The target is an EthD domain-containing protein from Agaricales.

Target sequence: MSLRQDRVRILAFIKKVDSVSKEEFSRYWVEDHSKIFMSMAIAKTNLLKYEQAHTNDAICKVFEGMGMHPPPWDGMATFEAESYEKIFAVFKDEEYLKIVLPDELKFIDRPNCKMLPLDLAPILDRETTE

Starting nanobody, numbered sequentially along its chain: QVQLQESGGGLEQPGGSLRLSCATSGVPSDKYLTGWYRQAPGKQRELVATFIVDDVIYYADFVEGRFTISRDNAKNTVYLQMNGLRPEDTAVYYCHAWVLGDDSIFFQDYWGQGTQVTVSS

In silico complex, binder last:
């Protein structure tokens, strides 16, 4: 097995603004912001995957009780495309800058977010049967 | 080298006014955000107001029309006019820029050193 050559990933580590609760952050992100983000034509064209991972506070508390210290992120966003240029084009787009970015400012503490470019090697990937 | 320098902070009474200034230099051509954050003791830094590209302006909800962001592009200066000051506005105010250069693949945040605003209780 080897690293994939057909797509790349950026993982964005998300901090919420102090003014919203984690519950409100998570609800708004998945229920409201996701629709605003997916309204962008360039997101539909360029992205192969957009996925939100919401930090599980109950399990993080269990980890803290075990002496483990989960990083302080409120969530993570996965962006995959055929190239990094295609991902960056989403965030330079006019619709992103004028519509999506102002929406992010309501609930995301953007200066404290981090991005990590990643290459992928799928080792095990099973579908869950419905 | 990017430099941001704030001025204009100080002590005010409730209901008073202050005008903050931020002189910018060395900022790349593509400035996507330029504005103001604040940090009160024991709190996270929070957005106050910012220009977004093409002169779109965002204000945080707590501003409630009391603050006005403006800029003078010829002087590379951004201003925050703060009216109707409240004790809750007491914080260090930071000038902020978020920039993507022509050849850059990473956005960068730039901060000033901050200016203290104190509103007596």
């Amino acid at each position: 097995m080897s690293l994939r050559q057909d797509r790349v990933r950026i993982l964005a580590f998300i901090k919420k603004v102090d003014s919203v609760s984690k519950e409100e952050f998570s609800r708004y992100w998945v229920e409201d912001h996701s629709k605003i983000f997916m309204s962008m034509a360039i997101a539909k064209t360029n992205l192969l995957k957009y996925e939100q991972a919401h930090t599980n506070d109950a399990i993080c508390k269990v980890f803290e009780g075990m002496g483990m210290h989960p990083p302080p992120w409120d969530g993570m966003a996965t962006f995959e495309a055929e190239s990094y240029e295609k991902i960056f084009a989403v965030f330079k787009d006019e619709e992103y800058l004028k519509i999506v970015l102002p929406d992010e400012l309501k609930f995301i503490d953007r200066p404290n977010c981090k991005m990590l470019p990643l290459d992928l090697a799928p080792i095990l990937d099973r579908e869950t049967t419905e | 080298q990017v430099q941001l320098q704030e001025s204009g902070g100080g002590l005010e009474q409730p209901g008073g006014s202050l005008r903050l200034s931020c002189a910018t230099s060395g900022v790349p051509s593509d400035k996507y955000l330029t504005g103001w954050y604040r940090q009160a003791p024991g709190k996270q830094r929070e957005l106050v107001a910012t220009f977004i590209v093409d002169d779109v302006i965002y204000y945080a909800d707590f501003v409630e029309g009391r603050f006005t962001i403006s800029r003078d592009n010829a002087k590379n200066t951004v201003y925050l006019q703060m009216n109707g000051l409240r004790p809750e506005d007491t914080a260090v105010y930071y000038c902020h820029a978020w920039v993507l250069g022509d050849d850059s693949i990473f956005f960068q945040d730039y901060w000033g050193q901050g200016t203290q605003v104190t509103v007596s209780s």

All structures and binding outcomes here are computed predictions, not laboratory measurements.

## Round 1: Y32S + D54S + Y58M

What happens when the binder takes Y32S + D54S + Y58M, across CDR1 and CDR2? Predicted affinity is far lower. Originally, binder Tyr32 rests on target Leu97, Asp54 forms a salt bridge with target Lys98, and Tyr58 lies against target Leu105 and Lys106. The variant cannot be placed reliably on the target, so its contacts are unknown and no single change can be blamed. The starting design remains the running best.

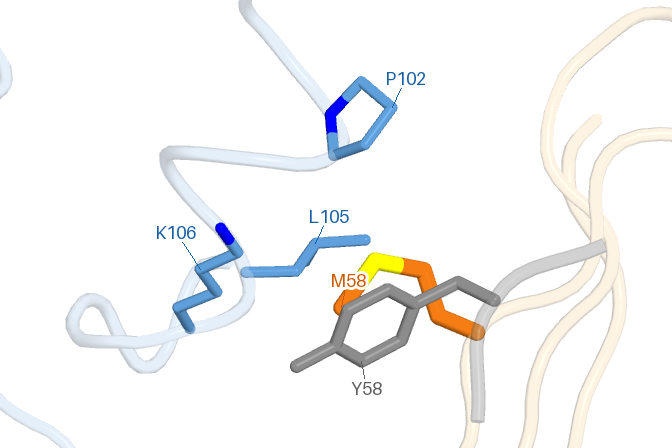
Y58M is shown with the old side chain in gray, the new one in orange, and target Pro102, Leu105 and Lys106 in blue. Each close-up shows one of several predicted models, with close polar atoms joined by dashes; some don't hold up in repeat predictions, and the text doesn't count them.

## Round 2: S104E

What does an added negative charge in CDR3, S104E, do? It is predicted to improve binding. Ser104 only grazes target Lys92, whereas Glu104 makes a backbone hydrogen bond to it. An acid may also suit the lysine's positive charge, although no salt bridge appears. S104E joins the running best.

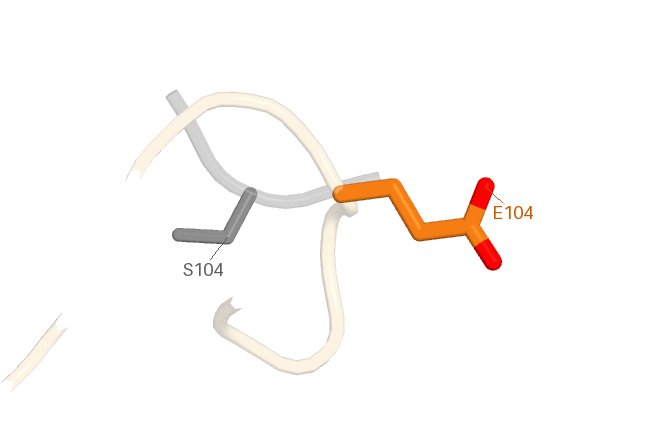
S104E is shown with no target residue near enough to draw.

## Round 3: I105P

How does a rigid proline next door, I105P, fare? It ranks about level with the running best. Pro105 leans on target Phe88 as Ile105 does. Binder Glu104 loses its hydrogen bond to target Lys92 while Phe107 gains contact with target Leu97, perhaps an even trade. Ile105 stays.

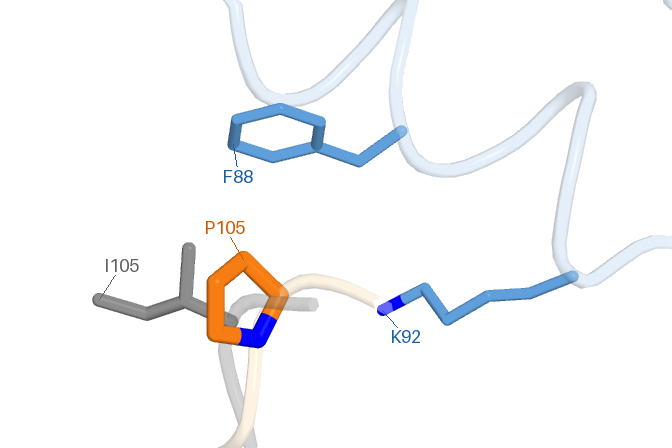
I105P appears beside target Phe88 and Lys92.

## Round 4: Y58R

Can arginine stand in for a CDR2 tyrosine, as in Y58R? The change is computed to be strongly unfavorable. Arg58 still meets target Lys106 but loses Leu105. It probably gives up useful nonpolar contact while bringing a positive charge toward a lysine. Tyr58 stays.

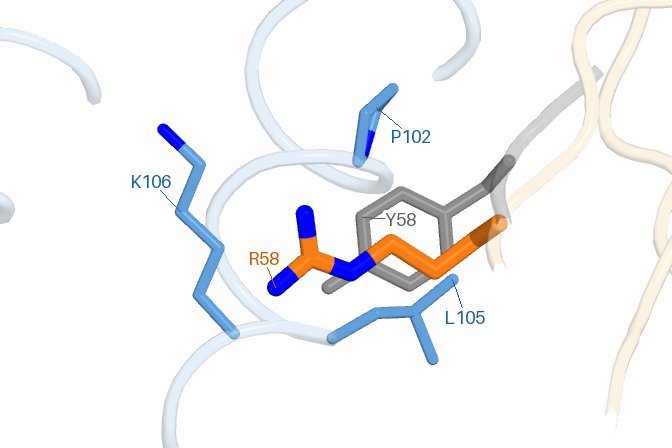
Y58R is drawn with target Pro102, Leu105 and Lys106.

## Round 5: D109N

What if D109N turns a CDR3 acid into an amide? The design ranks lower. Both side chains sit against target Pro111, so the contacts do not explain the difference. The running best keeps Asp109.

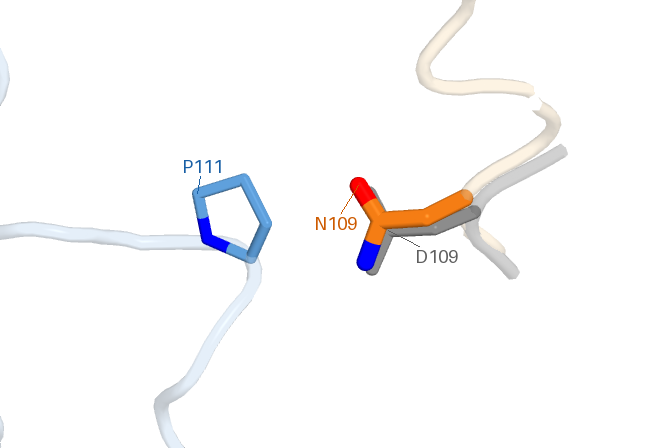
D109N appears next to target Pro111.

## Round 6: F106W

How does a larger ring in CDR3, F106W, affect the design? It is expected to enhance affinity. In the running best, Phe106 touches only Phe88 on the target, while Trp106 also reaches Phe91 and Met115. The broader indole ring likely covers this hydrophobic patch more fully. F106W is carried forward.

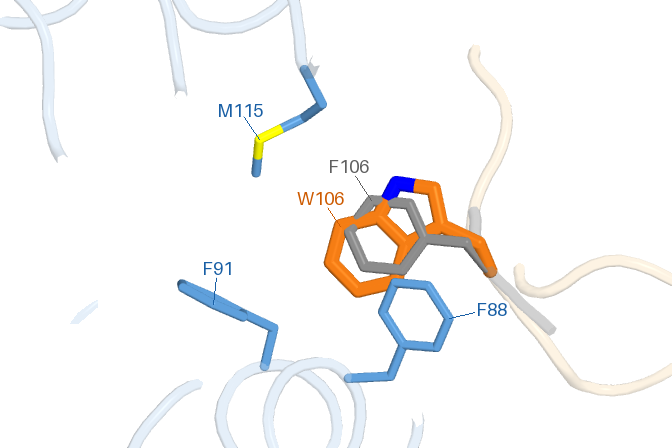
F106W is shown among target Phe88, Phe91 and Met115.

## Round 7: D54E + Y58M + I105H

What comes of D54E + Y58M + I105H, spanning CDR2 and CDR3? The set is predicted to impair binding greatly. Glu54 keeps the charge of Asp54 yet loses the salt bridge to target Lys98. His105 gives up target Phe88 and the backbone hydrogen bond that Ile105 now makes to target Lys92, and binder Trp98 leaves target Leu101. Met58 retains target Leu105 and Lys106 and adds Pro102. The losses plausibly outweigh that gain, and the set is dropped.

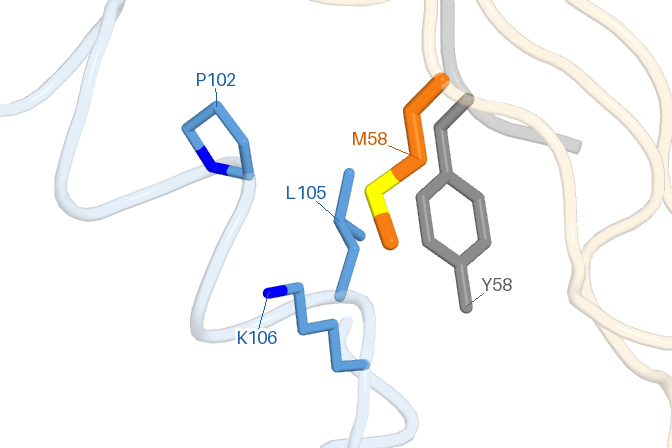
Y58M is pictured with target Pro102, Leu105 and Lys106.

## Round 8: W98R

What follows when W98R exchanges a CDR3 ring for a positive charge? Predicted affinity is much lower. Trp98 rests on target Leu101, whereas Arg98 loses that contact and lies close to target Arg110. Repulsion between the arginines is a likely cause. Trp98 stays.

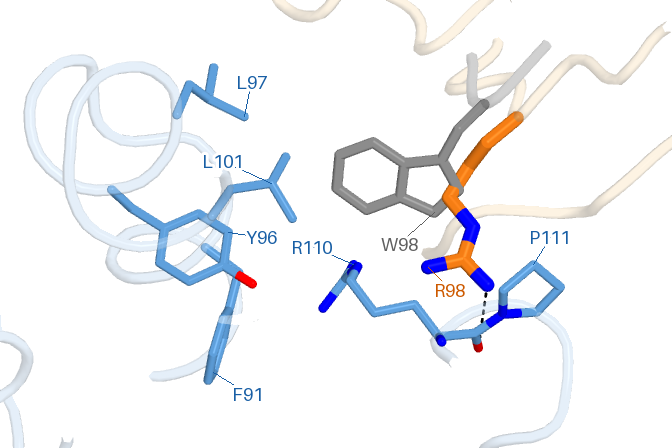
W98R is shown with target residues including Leu97, Leu101 and Arg110.

## Round 9: Y58N

How does a small polar residue in CDR2, Y58N, compare? It is expected to reduce affinity. Asn58 touches target Leu105 but no longer Lys106, presumably because a short amide cannot cover what a ring does. The change is set aside.

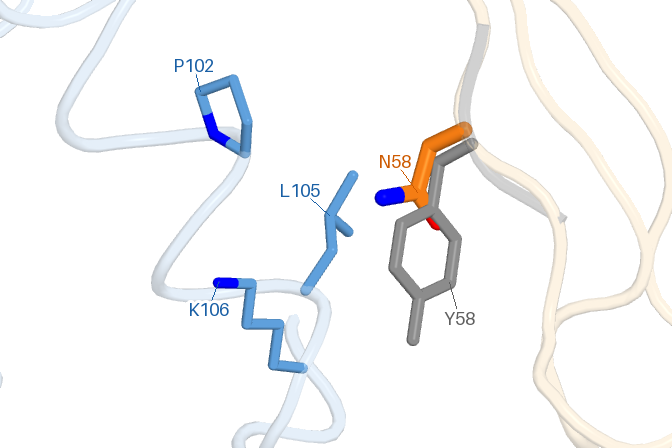
Y58N appears alongside target Pro102, Leu105 and Lys106.

## Round 10: I52L + F107L + D109E

What about I52L + F107L + D109E, which keeps each residue hydrophobic or acidic as before? It ranks far lower. In the running best, CDR2 Ile52 nestles among target Leu101, Pro102 and Leu105, while in CDR3 Phe107 meets target Lys92 and Asp109 just brushes target Pro111. The variant has no dependable bound arrangement, so the cause stays unresolved. None of these changes is kept.

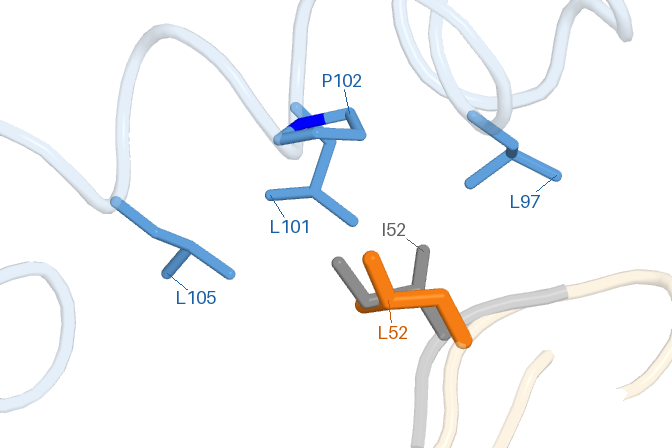
I52L is drawn with target Leu97, Leu101, Pro102 and Leu105.

## Round 11: V53I + D54Y + W106V

What if V53I + D54Y + W106V adds bulk to CDR2 and trims CDR3? The combination is computed to be highly unfavorable. Ile53 keeps target Leu97 and Lys98, and Tyr54 lies against target Glu94 and Lys98 without the salt bridge. Val106 loses the target's Phe88, Phe91 and Met115 patch.

Elsewhere, binder Leu100 gains contact with target Lys92, but Ile105 loses its hydrogen bond there and Trp98 leaves target Leu101. The missing bridge and patch are plausible causes that this round cannot separate. The running best stands.

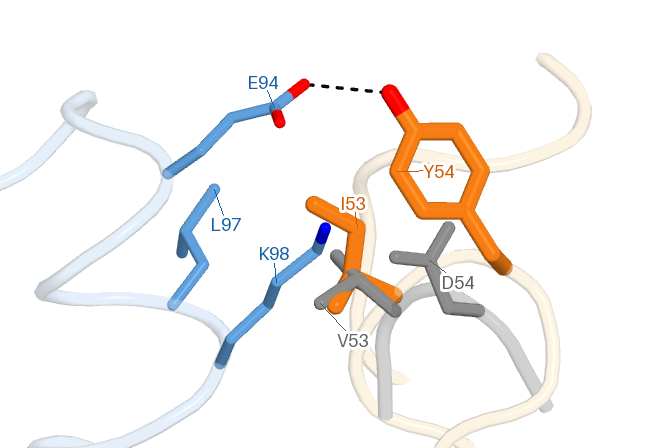
V53I + D54Y is shown with target Glu94, Leu97 and Lys98.

## Round 12: Y58W

Does a bigger aromatic in CDR2, Y58W, make a difference? Predicted affinity is about the same. Trp58 holds target Leu105 and loses Lys106, just as the lower-ranking Asn58 does. That suggests a broad ring against Leu105 matters more than reaching the lysine. Tyr58 stays.

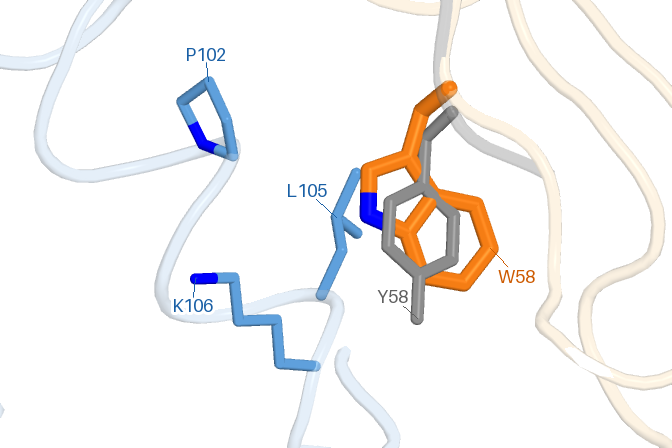
Y58W is pictured beside target Pro102, Leu105 and Lys106.

## Round 13: L33M + Y58F + F107Y

How does one change in each CDR, L33M + Y58F + F107Y, turn out? It is predicted to improve binding. Met33 keeps target Leu101 and adds Leu105. Phe58 holds target Leu105 and Lys106 without a hydroxyl. Tyr107 stays against target Lys92 and gains a hydrogen bond to the backbone of target Phe91, presumably through its new hydroxyl. Either added contact could help, but no change is isolated. All three enter the running best.

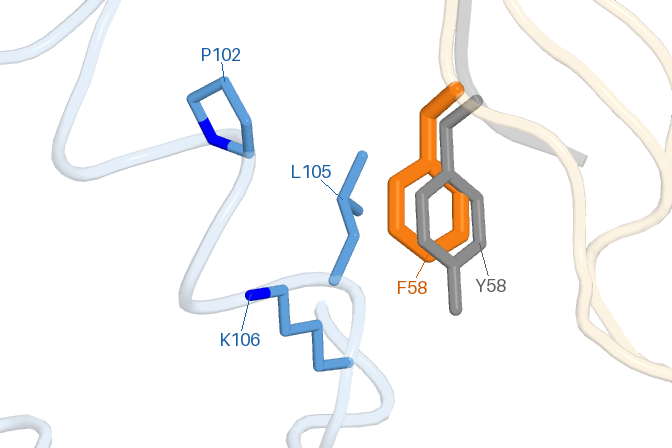
Y58F is shown near target Pro102, Leu105 and Lys106.

## Round 14: I105P

What does I105P do now that its CDR3 neighbors differ? It is computed to be roughly neutral. Pro105 preserves contact with target Phe88 and gains a backbone hydrogen bond to target Lys92 as binder Glu104 loses its own. The bond seems simply to move along the loop. Ile105 is retained.

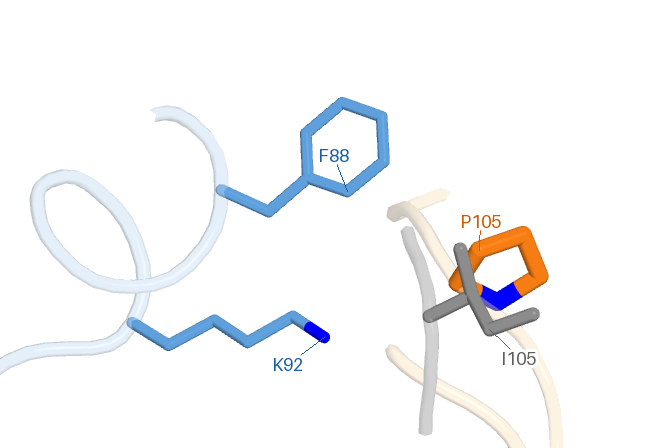
I105P is drawn with target Phe88 and Lys92.

## Round 15: W98N

What happens when W98N puts a small, neutral residue in CDR3? The design ranks about the same. Trp98 contacts target Leu97, Leu101 and Arg110, while Asn98 only skims Arg110. Binder Asp109 gains contact with target Pro111, and Asp54 packs less closely against target Lys98. Since the ring appears dispensable here, the W98R penalty more likely reflects charge. The running best keeps Trp98.

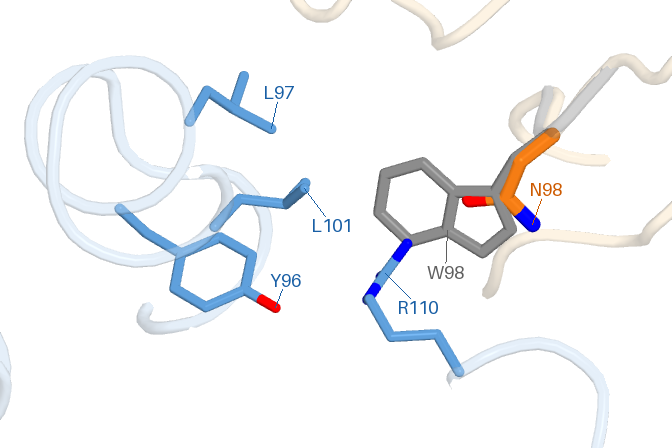
W98N appears with target Tyr96, Leu97, Leu101 and Arg110.

## Round 16: L100K

How does a lysine in CDR3, L100K, fare? It is predicted to impair binding. Like Leu100, Lys100 lies against target Lys92, but it brings like charges together, and binder Tyr107 loses its contact with that lysine. Repulsion is the likely reason, and Leu100 stays.

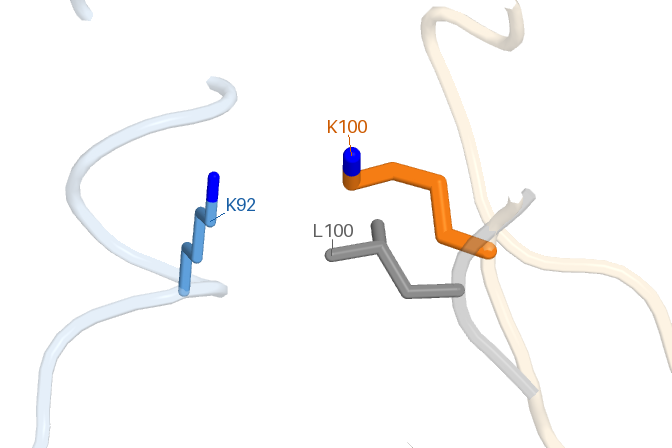
L100K is shown beside target Lys92.

## What the predictions favor

The overall best design carries L33M + Y58F + S104E + F106W + F107Y. It ranks far higher than the start, and its interface is modelled with confidence.

Final sequence: QVQLQESGGGLEQPGGSLRLSCATSGVPSDKYMTGWYRQAPGKQRELVATFIVDDVIFYADFVEGRFTISRDNAKNTVYLQMNGLRPEDTAVYYCHAWVLGDDEIWYQDYWGQGTQVTVSS

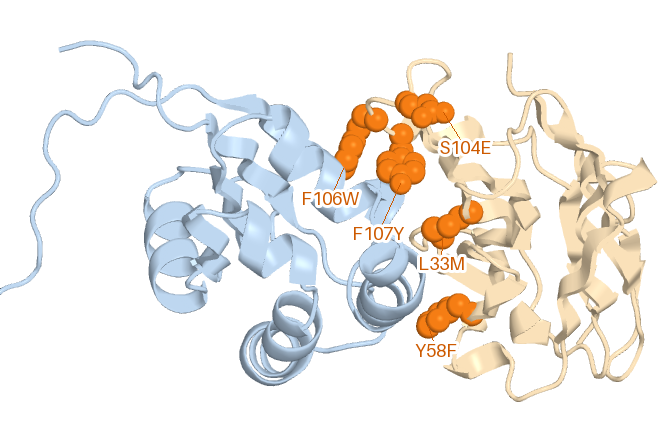
The final complex is shown with the target in pale blue, the binder in pale orange and the changed side chains as orange spheres.

The predictions favor nonpolar cover over two parts of a largely helical site. Binder Trp106 spans target Phe88, Phe91 and Met115, with isoleucine or proline at 105 alongside. Binder Met33, Ile52, Val53 and Phe58 cover the target's face from Leu97 to Lys106, and position 58 does best with an aromatic ring. Framework residues Tyr37 and Trp111 meet target Pro111, while Leu47 meets target Leu105.

Around target Phe91 and Lys92, the favored binder offers hydrogen bonds from Glu104 and Tyr107, with an uncharged Leu100 nearby. It also keeps Asp54 paired with target Lys98. The evidence for positions 33, 52, 53, 54 and 107 comes only from combined changes, so it is less certain.

The predictions disfavor arginine or asparagine at binder position 58, asparagine at 109, and positive charge at 98 or 100, which face target Arg110 and Lys92.